Substitutions in an antibody Fv against an ArnR1-like protein

The target is the ArnR1-like winged helix-turn-helix domain-containing protein from an unclassified Methanothrix.

Target sequence: MPSRRSRDQLVCIILTICLGEGATKTKIIYDAGLNFNTVKSYLGLLIRKGLIEVVQGDLIRYKTTPKGEKALRCLKELEAIYS

Starting heavy chain (HC) and light chain (LC), each numbered sequentially: VH: QVQLQQSDAELVKPGASVKISCKASGYTFNPKSFHWVKQKPEQGLEWIGYIYLFFGDTKYNEKFKGKATLTADKSSSTAYMQLNSLTSEDSAVYFCKMIPPDYWGQGTTLTVSS VL: DIVMTQSQKFMSTSLGNRVSVTCKASQNIDKSVAWFQQKPGQSPKTLIYSASSRLSGVPDRFTGSGSGTDFTLTINNVQSEDLAEYFCQQFNGESRTFGGGTKLEIK

Computed backbone of the complex, before any changes:
Amino acid sequence: MPSRRSRDQLVCIILTICLGEGATKTKIIYDAGLNFNTVKSYLGLLIRKGLIEVVQGDLIRYKTTPKGEKALRCLKELEAIYS
Amino acid sequence: QVQLQQSDAELVKPGASVKISCKASGYTFNPKSFHWVKQKPEQGLEWIGYIYLFFGDTKYNEKFKGKATLTADKSSSTAYMQLNSLTSEDSAVYFCKMIPPDYWGQGTTLTVSS
Amino acid sequence: DIVMTQSQKFMSTSLGNRVSVTCKASQNIDKSVAWFQQKPGQSPKTLIYSASSRLSGVPDRFTGSGSGTDFTLTINNVQSEDLAEYFCQQFNGESRTFGGGTKLEIK
């Protein structure tokens, strides 16, 4: 399993990709440079925590929630401190 | 208008190292990732790896571990790829690709000549 | 270790025709495929991601299809500027791998 810092970085990457109108699962995989199983696992976690919501339409999209945006800002601040 | 500018062509001797840069300018979203791709004449494309600009998180194609080192400077929106222990097999055009948005650099030609 | 196979290295067609470039994955990759165009002397350009999603600015005569192991890039109403090499790429596995490319010649 990745370290806590590596997991936080992956969370930040996914939350960022899903800002605005959101993204499909394969778009997230493509942009993040991650594999299918990893993205699926993180999306499940982020939805359960209320950081990402599922948006129905012609395609299913994953959209960062206002709570997710707050989490993203906090994670970026923490990463800046450790750097 | 997004631009992705790579450093100039390099002519180097075997055993040396080289560092290729890729700078994003213009209107871009943050954070962004940079992917590196190798293309030899008459051969296909090989994905080298990526670096996520903001966090410095990297992933490498196993074939390029030890050969390539990816770094980034987020203040200048610049990604770097260092290639070590150069041989003639490293002679190629190297592309960076940024995402998001999805843009390709112009390529950097590396010639390793004894 | 996912191998992407483009069985046709060269294809020839006429202006206005429809051409299909195929790509086969060595295992199920769902829709984790992207398509690239590389014109002579130029950098690659991303056309399609997620098997069928066109990037902004890519003409709608370029369409992608497929899921699982078999993928197709279709170019309708081929134009002279479509002279290029076309590559598929998988992004499902640990590494990203490209197909060997298909060079499209326009008579």
């Amino acid at each position: 399993m990745p370290s806590r810092r590596s997991r936080d970085q992956l969370v930040c990457i996914i939350l960022t990709i899903c800002l605005g109108e959101g993204a499909t699962k394969t778009k997230i995989i493509y942009d993040a440079g991650l594999n299918f199983n990893t993205v699926k696992s993180y999306l499940g976690l982020l939805i359960r925590k209320g950081l990402i919501e599922v948006v129905q339409g012609d395609l299913i999209r994953y959209k960062t929630t206002p709570k997710g945006e707050k989490a993203l800002r906090c994670l970026k601040e923490l990463e800046a401190i450790y750097s | 208008q997004v631009q992705l500018q790579q450093s100039d062509a390099e002519l180097v001797k075997p055993g040396a190292s080289v560092k290729i840069s890729c700078k994003a300018s213009g209107y871009t979203f943050n954070p962004k990732s940079f992917h590196w791709v190798k293309q030899k004449p008459e051969q296909g494309l090989e994905w080298i790896g990526y670096i996520y600009l903001f966090f410095g998180d990297t992933k490498y194609n196993e074939k390029f571990k030890g050969k390539a080192t990816l770094t980034a400077d987020k203040s200048s929106s610049t990604a770097y790829m260092q290639l070590n222990s150069l041989t003639s097999e490293d002679s190629a055009v190297y592309f960076c690709k940024m995402i998001p948005p999805d843009y390709w650099g112009q390529g950097t030609t590396l010639t390793v000549s004894s | 270790d996912i191998v992407m196979t483009q069985s046709q290295k060269f294809m020839s067609t006429s202006l206005g025709n429809r051409v299909s470039v195929t790509c086969k994955a060595s295992q199920n990759i769902d829709k984790s495929v992207a398509w690239f165009q590389q014109k002579p002397g130029q950098s690659p350009k991303t056309l399609i991601y997620s098997a069928s999603s066109r990037l902004s600015g890519v003409p709608d005569r370029f369409t992608g299809s497929g899921s699982g192991t078999d993928f197709t890039l279709t170019i309708n109403n081929v134009q002279s500027e479509d002279l290029a090499e076309y590559f598929c790429q998988q992004f499902n596995g640990e590494s990203r791998t490209f197909g060997g490319g298909t060079k499209l010649e326009i008579k």

All structures, and all gains, losses and ties described here, are computed rather than measured.

Carrying HC I99K/LC A34Y, the complex is predicted to be less stable than with the starting design. The mutant puts a positive charge in place of a hydrophobic side chain in CDR-H3 and a large ring in place of a methyl group in CDR-L1. Neither design can be placed reliably on the target, so contacts cannot explain the loss.

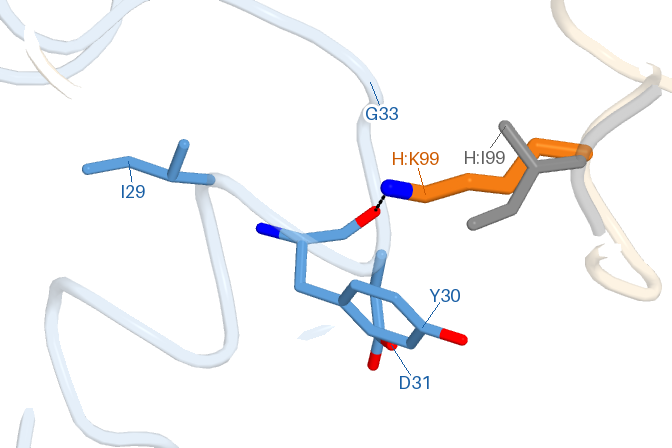
HC I99K near target Ile29, Tyr30 and Asp31, with the old binder overlaid on the new pose, the old side chain gray, the new one orange and target residues blue. Each close-up shows one of several predicted models, with close polar atoms joined by dashes; the text goes by what most predictions agree on, which may be fewer bonds.

The computed verdict on HC Y52R/LC N92D is neutral. Adding a positive charge to CDR-H2 and a negative one to CDR-L3 leaves the binding mode unresolved, and the starting design is retained.

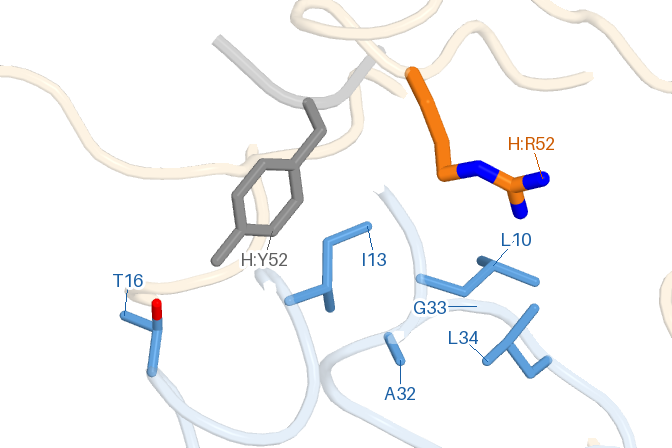
HC Y52R near target Ile13, Ala32 and Gly33.

When the binder is modified by HC Y52R/I99D, its predicted affinity falls, again without a dependable model of the interface. Both losing mutants so far replace HC Ile99 with a charged residue, which suggests a preference for a nonpolar side chain, although neither tests that position alone.

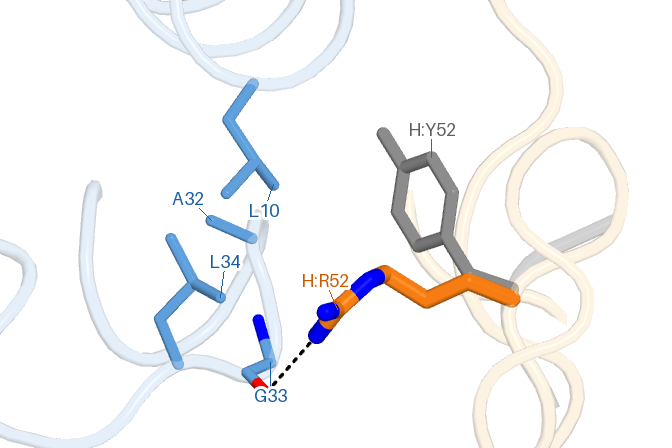
HC Y52R near target Leu10, Ala32 and Leu34, with the old binder overlaid on the new pose.

With LC F91P/N92S, predicted affinity holds. CDR-L3 gives up an aromatic ring for proline and an amide for a small hydroxyl group. The placement of the Fv remains uncertain, and neither substitution is kept.

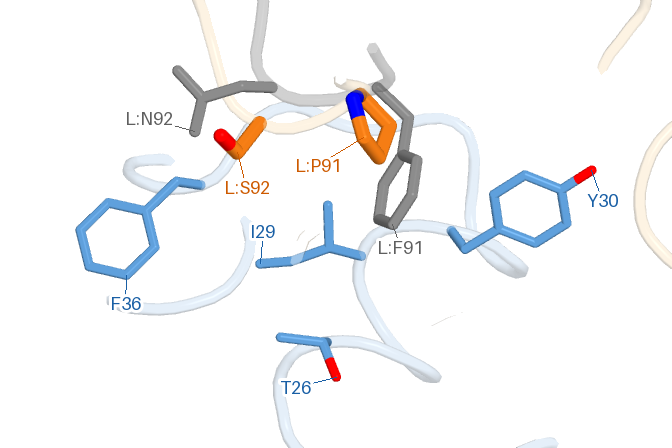
LC F91P/N92S near target Thr26, Ile29, Tyr30 and Phe36.

The LC G93I/R96P mutant is predicted to perform on a par with the starting design, which stays in place. These substitutions should stiffen CDR-L3, and they remove a positive charge, but no well-defined interface emerges.

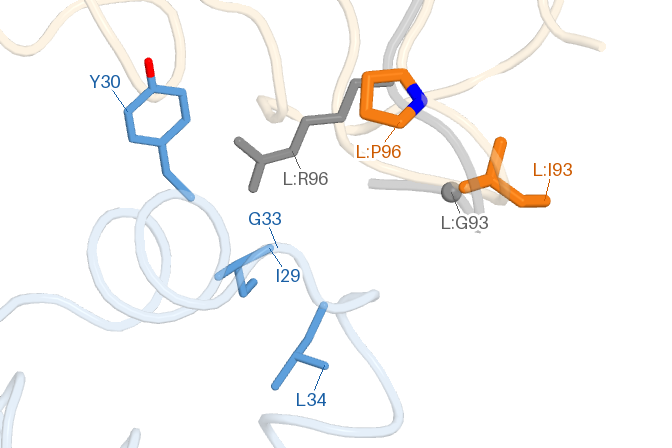
LC G93I/R96P near target Ile29, Tyr30, Gly33 and Leu34.

For HC P31M/LC E94D, predicted binding is far higher, and the Fv now adopts a well-defined position. HC Met31, in CDR-H1, lies against the helical target residues Cys12, Ile13, Thr16 and Lys76, while LC Asp94, in CDR-L3, hydrogen-bonds to Asn35 in a target loop. Flexible methionine may fit this partly hydrophobic surface better than proline, and the shorter acid may be better placed to meet the amide, but their contributions cannot be separated. This mutant becomes the best design so far.

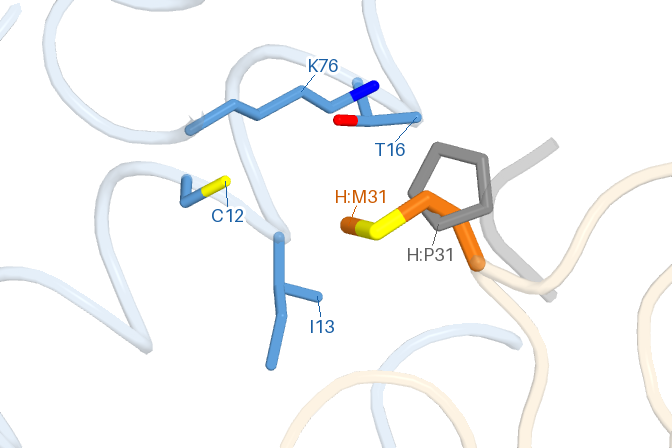
HC P31M near target Cys12, Ile13, Thr16 and Lys76.

Carrying HC Y52V/LC Y49W, the modelled complex appears far less stable than that of the best design so far. Before the change, HC Tyr52 rests on target Ile13, and the framework residue LC Tyr49 on target Lys27 and Tyr30. Afterwards the binding mode is no longer defined. Valine may be too short to reach its partner, or tryptophan too bulky for its site.

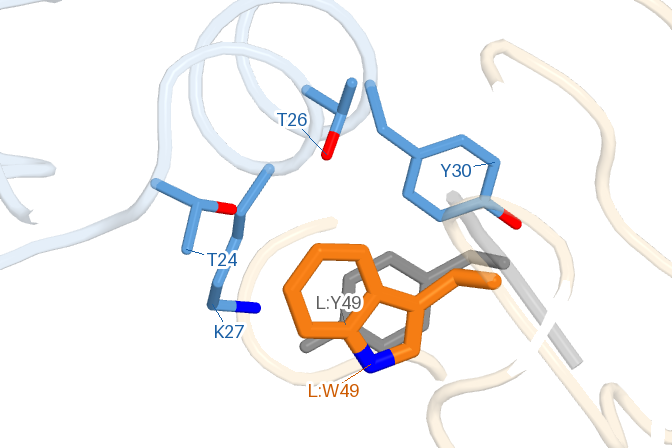
LC Y49W near target Thr26, Lys27 and Tyr30.

The computed verdict on LC N92Y is a gain. This CDR-L3 residue keeps its main-chain hydrogen bond to the backbone of target Phe36, and as tyrosine it also packs against that phenylalanine. Because the substitution is made alone, the gain belongs to it, probably through the added aromatic contact. It is carried forward.

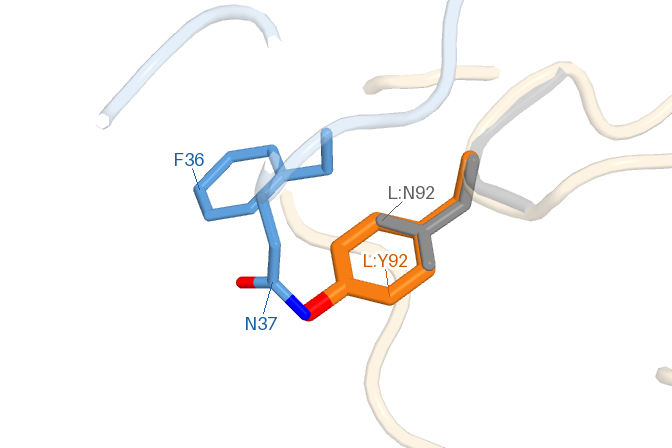
LC N92Y near target Phe36 and Asn37.

When the binder is modified by HC D57L/LC S50D, its predicted affinity rises. In CDR-L2, LC Ser50 hydrogen-bonds to target Thr26, whereas LC Asp50 bonds to both Thr24 and Thr26 and packs against the latter, as suits a carboxylate facing hydroxyl groups. In CDR-H2, HC Asp57 has no lasting contact, and the leucine only grazes target Gln9, Leu10 and Ile13. Either substitution could contribute, and both are kept.

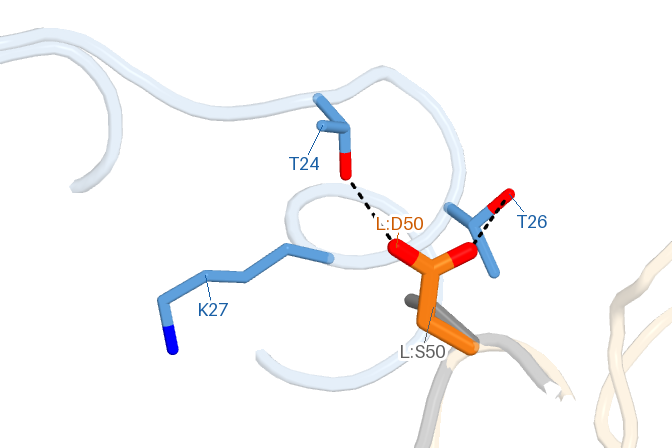
LC S50D near target Thr24, Thr26 and Lys27.

As a result of HC K97L/LC L55Y, predicted affinity increases, and both substitutions join the best design so far. HC Lys97, in CDR-H3, gives up a hydrogen bond to target Tyr30, and neither new side chain steadily contacts the target. Elsewhere, HC Tyr52 gains hydrogen bonds to the backbone of target Asp31 and Ala32 and packs against Ala32. LC Asp50 loses its bond to target Thr26, and LC Arg96 loses its hold on target Gly33. The direct contacts do not explain the gain, which may reflect a shift in how the loops sit.

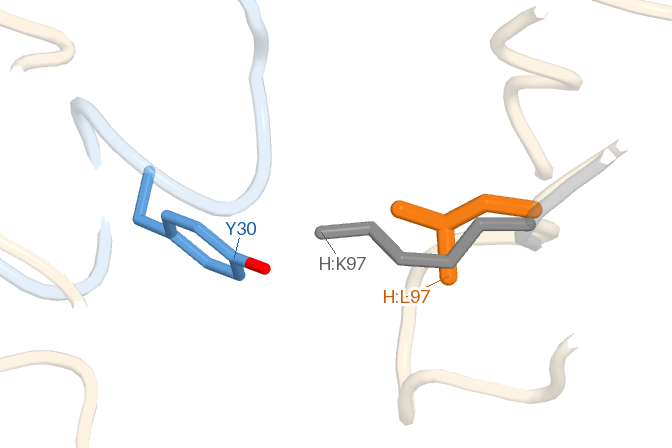
HC K97L near target Tyr30.

The HC I99F/LC Y49F mutant is predicted to perform far worse than the best design so far. HC Ile99 contacts target Tyr30 and Asp31, but phenylalanine there reaches only Tyr30. LC Phe49 preserves the packing on target Lys27 and Tyr30. Although LC Tyr55 and Arg96 pick up some packing, HC Tyr50 loses its hydrogen bond to the backbone of target Gly33, and HC Tyr52 loses its bond to Asp31 and its packing on Ala32. The added bulk or the missing hydroxyl may therefore disturb CDR-H2 indirectly.

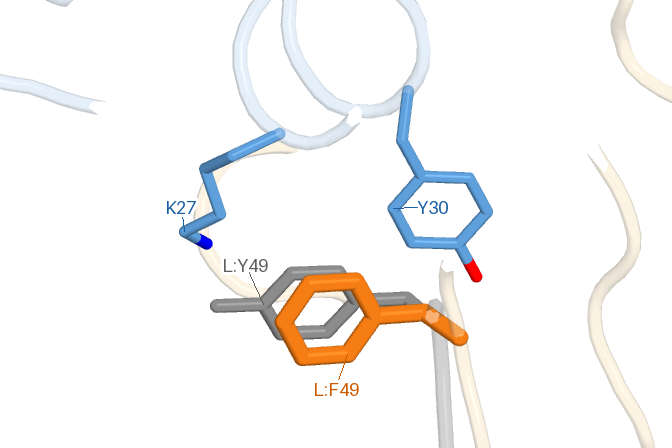
LC Y49F near target Lys27 and Tyr30.

For HC M31P/LC D50S, which restores two starting residues, predicted binding is far lower. The packing of HC Met31 on target Thr16 gives way to a faint proline contact with Ile13. Likewise, LC Asp50 rests on target Thr26, whereas serine only brushes Thr26 and Tyr30. HC Phe54 also parts from target Glu79. The longer side chains appear useful, though this pair does not show which matters more.

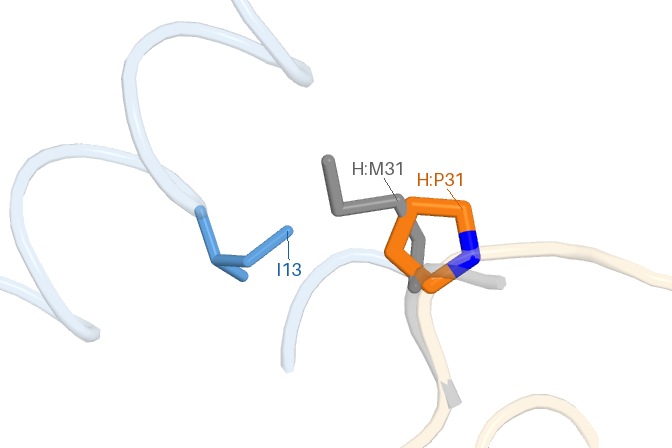
HC M31P near target Ile13, with the old binder overlaid on the new pose.

Carrying HC S33P/Y52F, the modelled complex appears far less stable. HC Phe52 still lies against target Ile13 and Ala32, but it lacks the hydroxyl, and the hydrogen bonds to the backbone of Asp31 and Ala32 disappear. HC residue 33 only skims target Asp31 in either form. LC Asp50 regains its bond to target Thr26, but HC Ile99 separates from target Asp31 and HC Asp102 from target Tyr30. The missing hydroxyl is a plausible cause, although proline may also distort CDR-H1.

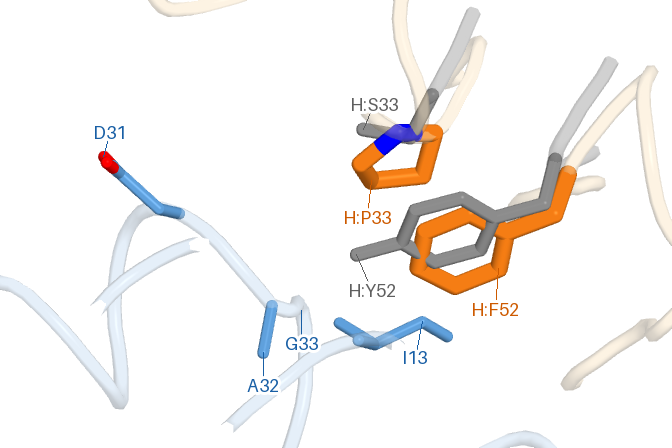
HC S33P/Y52F near target Ile13, Asp31 and Ala32.

The computed verdict on HC Y50L/LC D30G is a large loss. In the best design so far, HC Tyr50 covers target Gly33 and hydrogen-bonds to its backbone, and LC Asp30, in CDR-L1, lies against target Phe36. The mutant has no reliable placement. A leucine side chain cannot form that bond and glycine has no side chain to pack, so either change could be responsible.

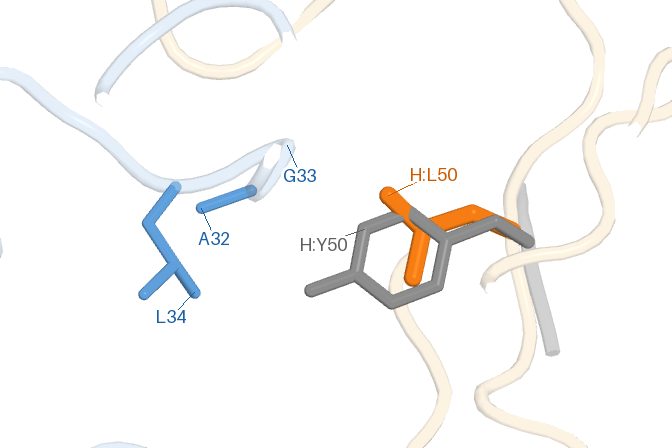
HC Y50L near target Ala32, Gly33 and Leu34.

When the binder is modified by HC F55W/LC Y92E, its predicted affinity falls sharply. HC Trp55 keeps the contacts of phenylalanine with target Gln9, Cys12 and Ile13 but loses Glu79, as does HC Phe54. HC Tyr52 loses its bond to target Asp31 and its packing on Ala32. LC Glu92 retains both the backbone bond and the packing with target Phe36. The larger ring may displace CDR-H2, and glutamate may be a poorer partner than tyrosine for a phenyl ring.

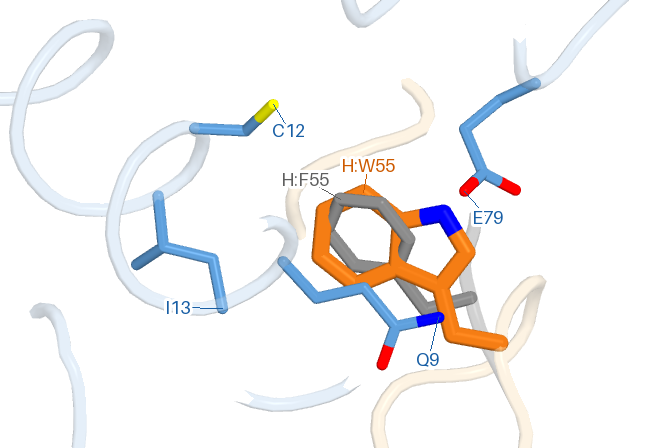
HC F55W near target Gln9, Cys12, Ile13 and Glu79.

As a result of HC Y50T/LC R96F, predicted affinity decreases greatly. HC Thr50 makes no lasting contact where tyrosine engages target Gly33. LC Arg96 hydrogen-bonds to the backbone of target Ile29 and Tyr30 and packs against Tyr30, whereas phenylalanine, with no side-chain donor, lies on Gly33, Leu34 and Asn35 instead. HC Phe54 also loses target Glu79. New bonds from HC Tyr52 to target Gly33 and from LC Asp50 to target Thr26 apparently do not compensate.

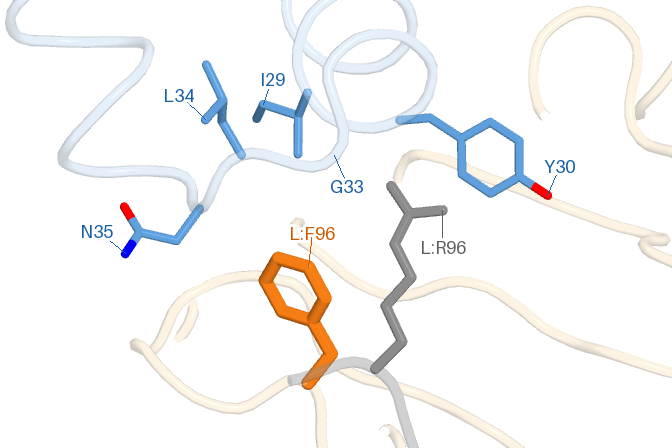
LC R96F near target Ile29, Tyr30, Gly33, Leu34 and Asn35.

The best design overall carries HC P31M/D57L/K97L and LC S50D/L55Y/N92Y/E94D, and is predicted to bind far better than the starting Fv.

Final sequences: VH: QVQLQQSDAELVKPGASVKISCKASGYTFNMKSFHWVKQKPEQGLEWIGYIYLFFGLTKYNEKFKGKATLTADKSSSTAYMQLNSLTSEDSAVYFCLMIPPDYWGQGTTLTVSS VL: DIVMTQSQKFMSTSLGNRVSVTCKASQNIDKSVAWFQQKPGQSPKTLIYDASSRYSGVPDRFTGSGSGTDFTLTINNVQSEDLAEYFCQQFYGDSRTFGGGTKLEIK

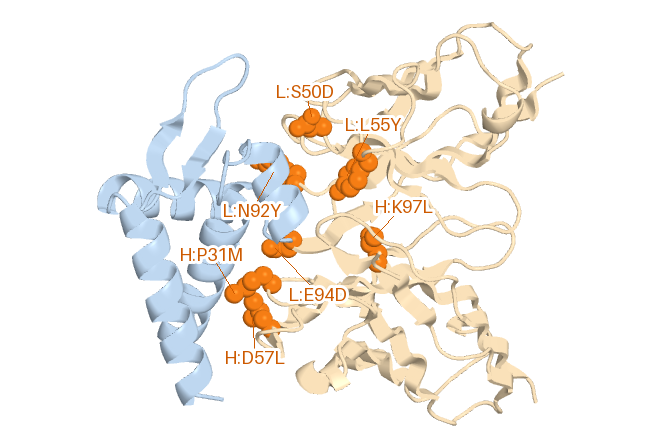
The final complex, with the target pale blue, the binder pale orange and side chains that differ from the start as orange spheres.

The predictions favor a binder that offers hydrogen-bonding side chains to the target backbone from Ile29 to Gly33, where a helix runs into a loop. Tyrosines at HC 50 and 52 and arginine at LC 96 fill this role. Target Tyr30 is surrounded by HC Ile99 and Asp102 and by LC Ala34, Tyr49, Phe91 and Arg96. The helical surface around target Ile13, Thr16 and Glu79 takes hydrophobic side chains, with methionine at HC 31 and phenylalanines at HC 54 and 55. Target Phe36 favors tyrosine at LC 92, the only substitution tested alone, while aspartates at LC 50 and 94 meet target Thr26 and Asn35.

The warnings all come from paired substitutions and are therefore less certain for any one position. The predictions disfavor removing the side chains that bond to the target backbone, placing a charge or an aromatic ring at HC 99, introducing tryptophan at HC 55 or LC 49, and putting proline at HC 31 or 33.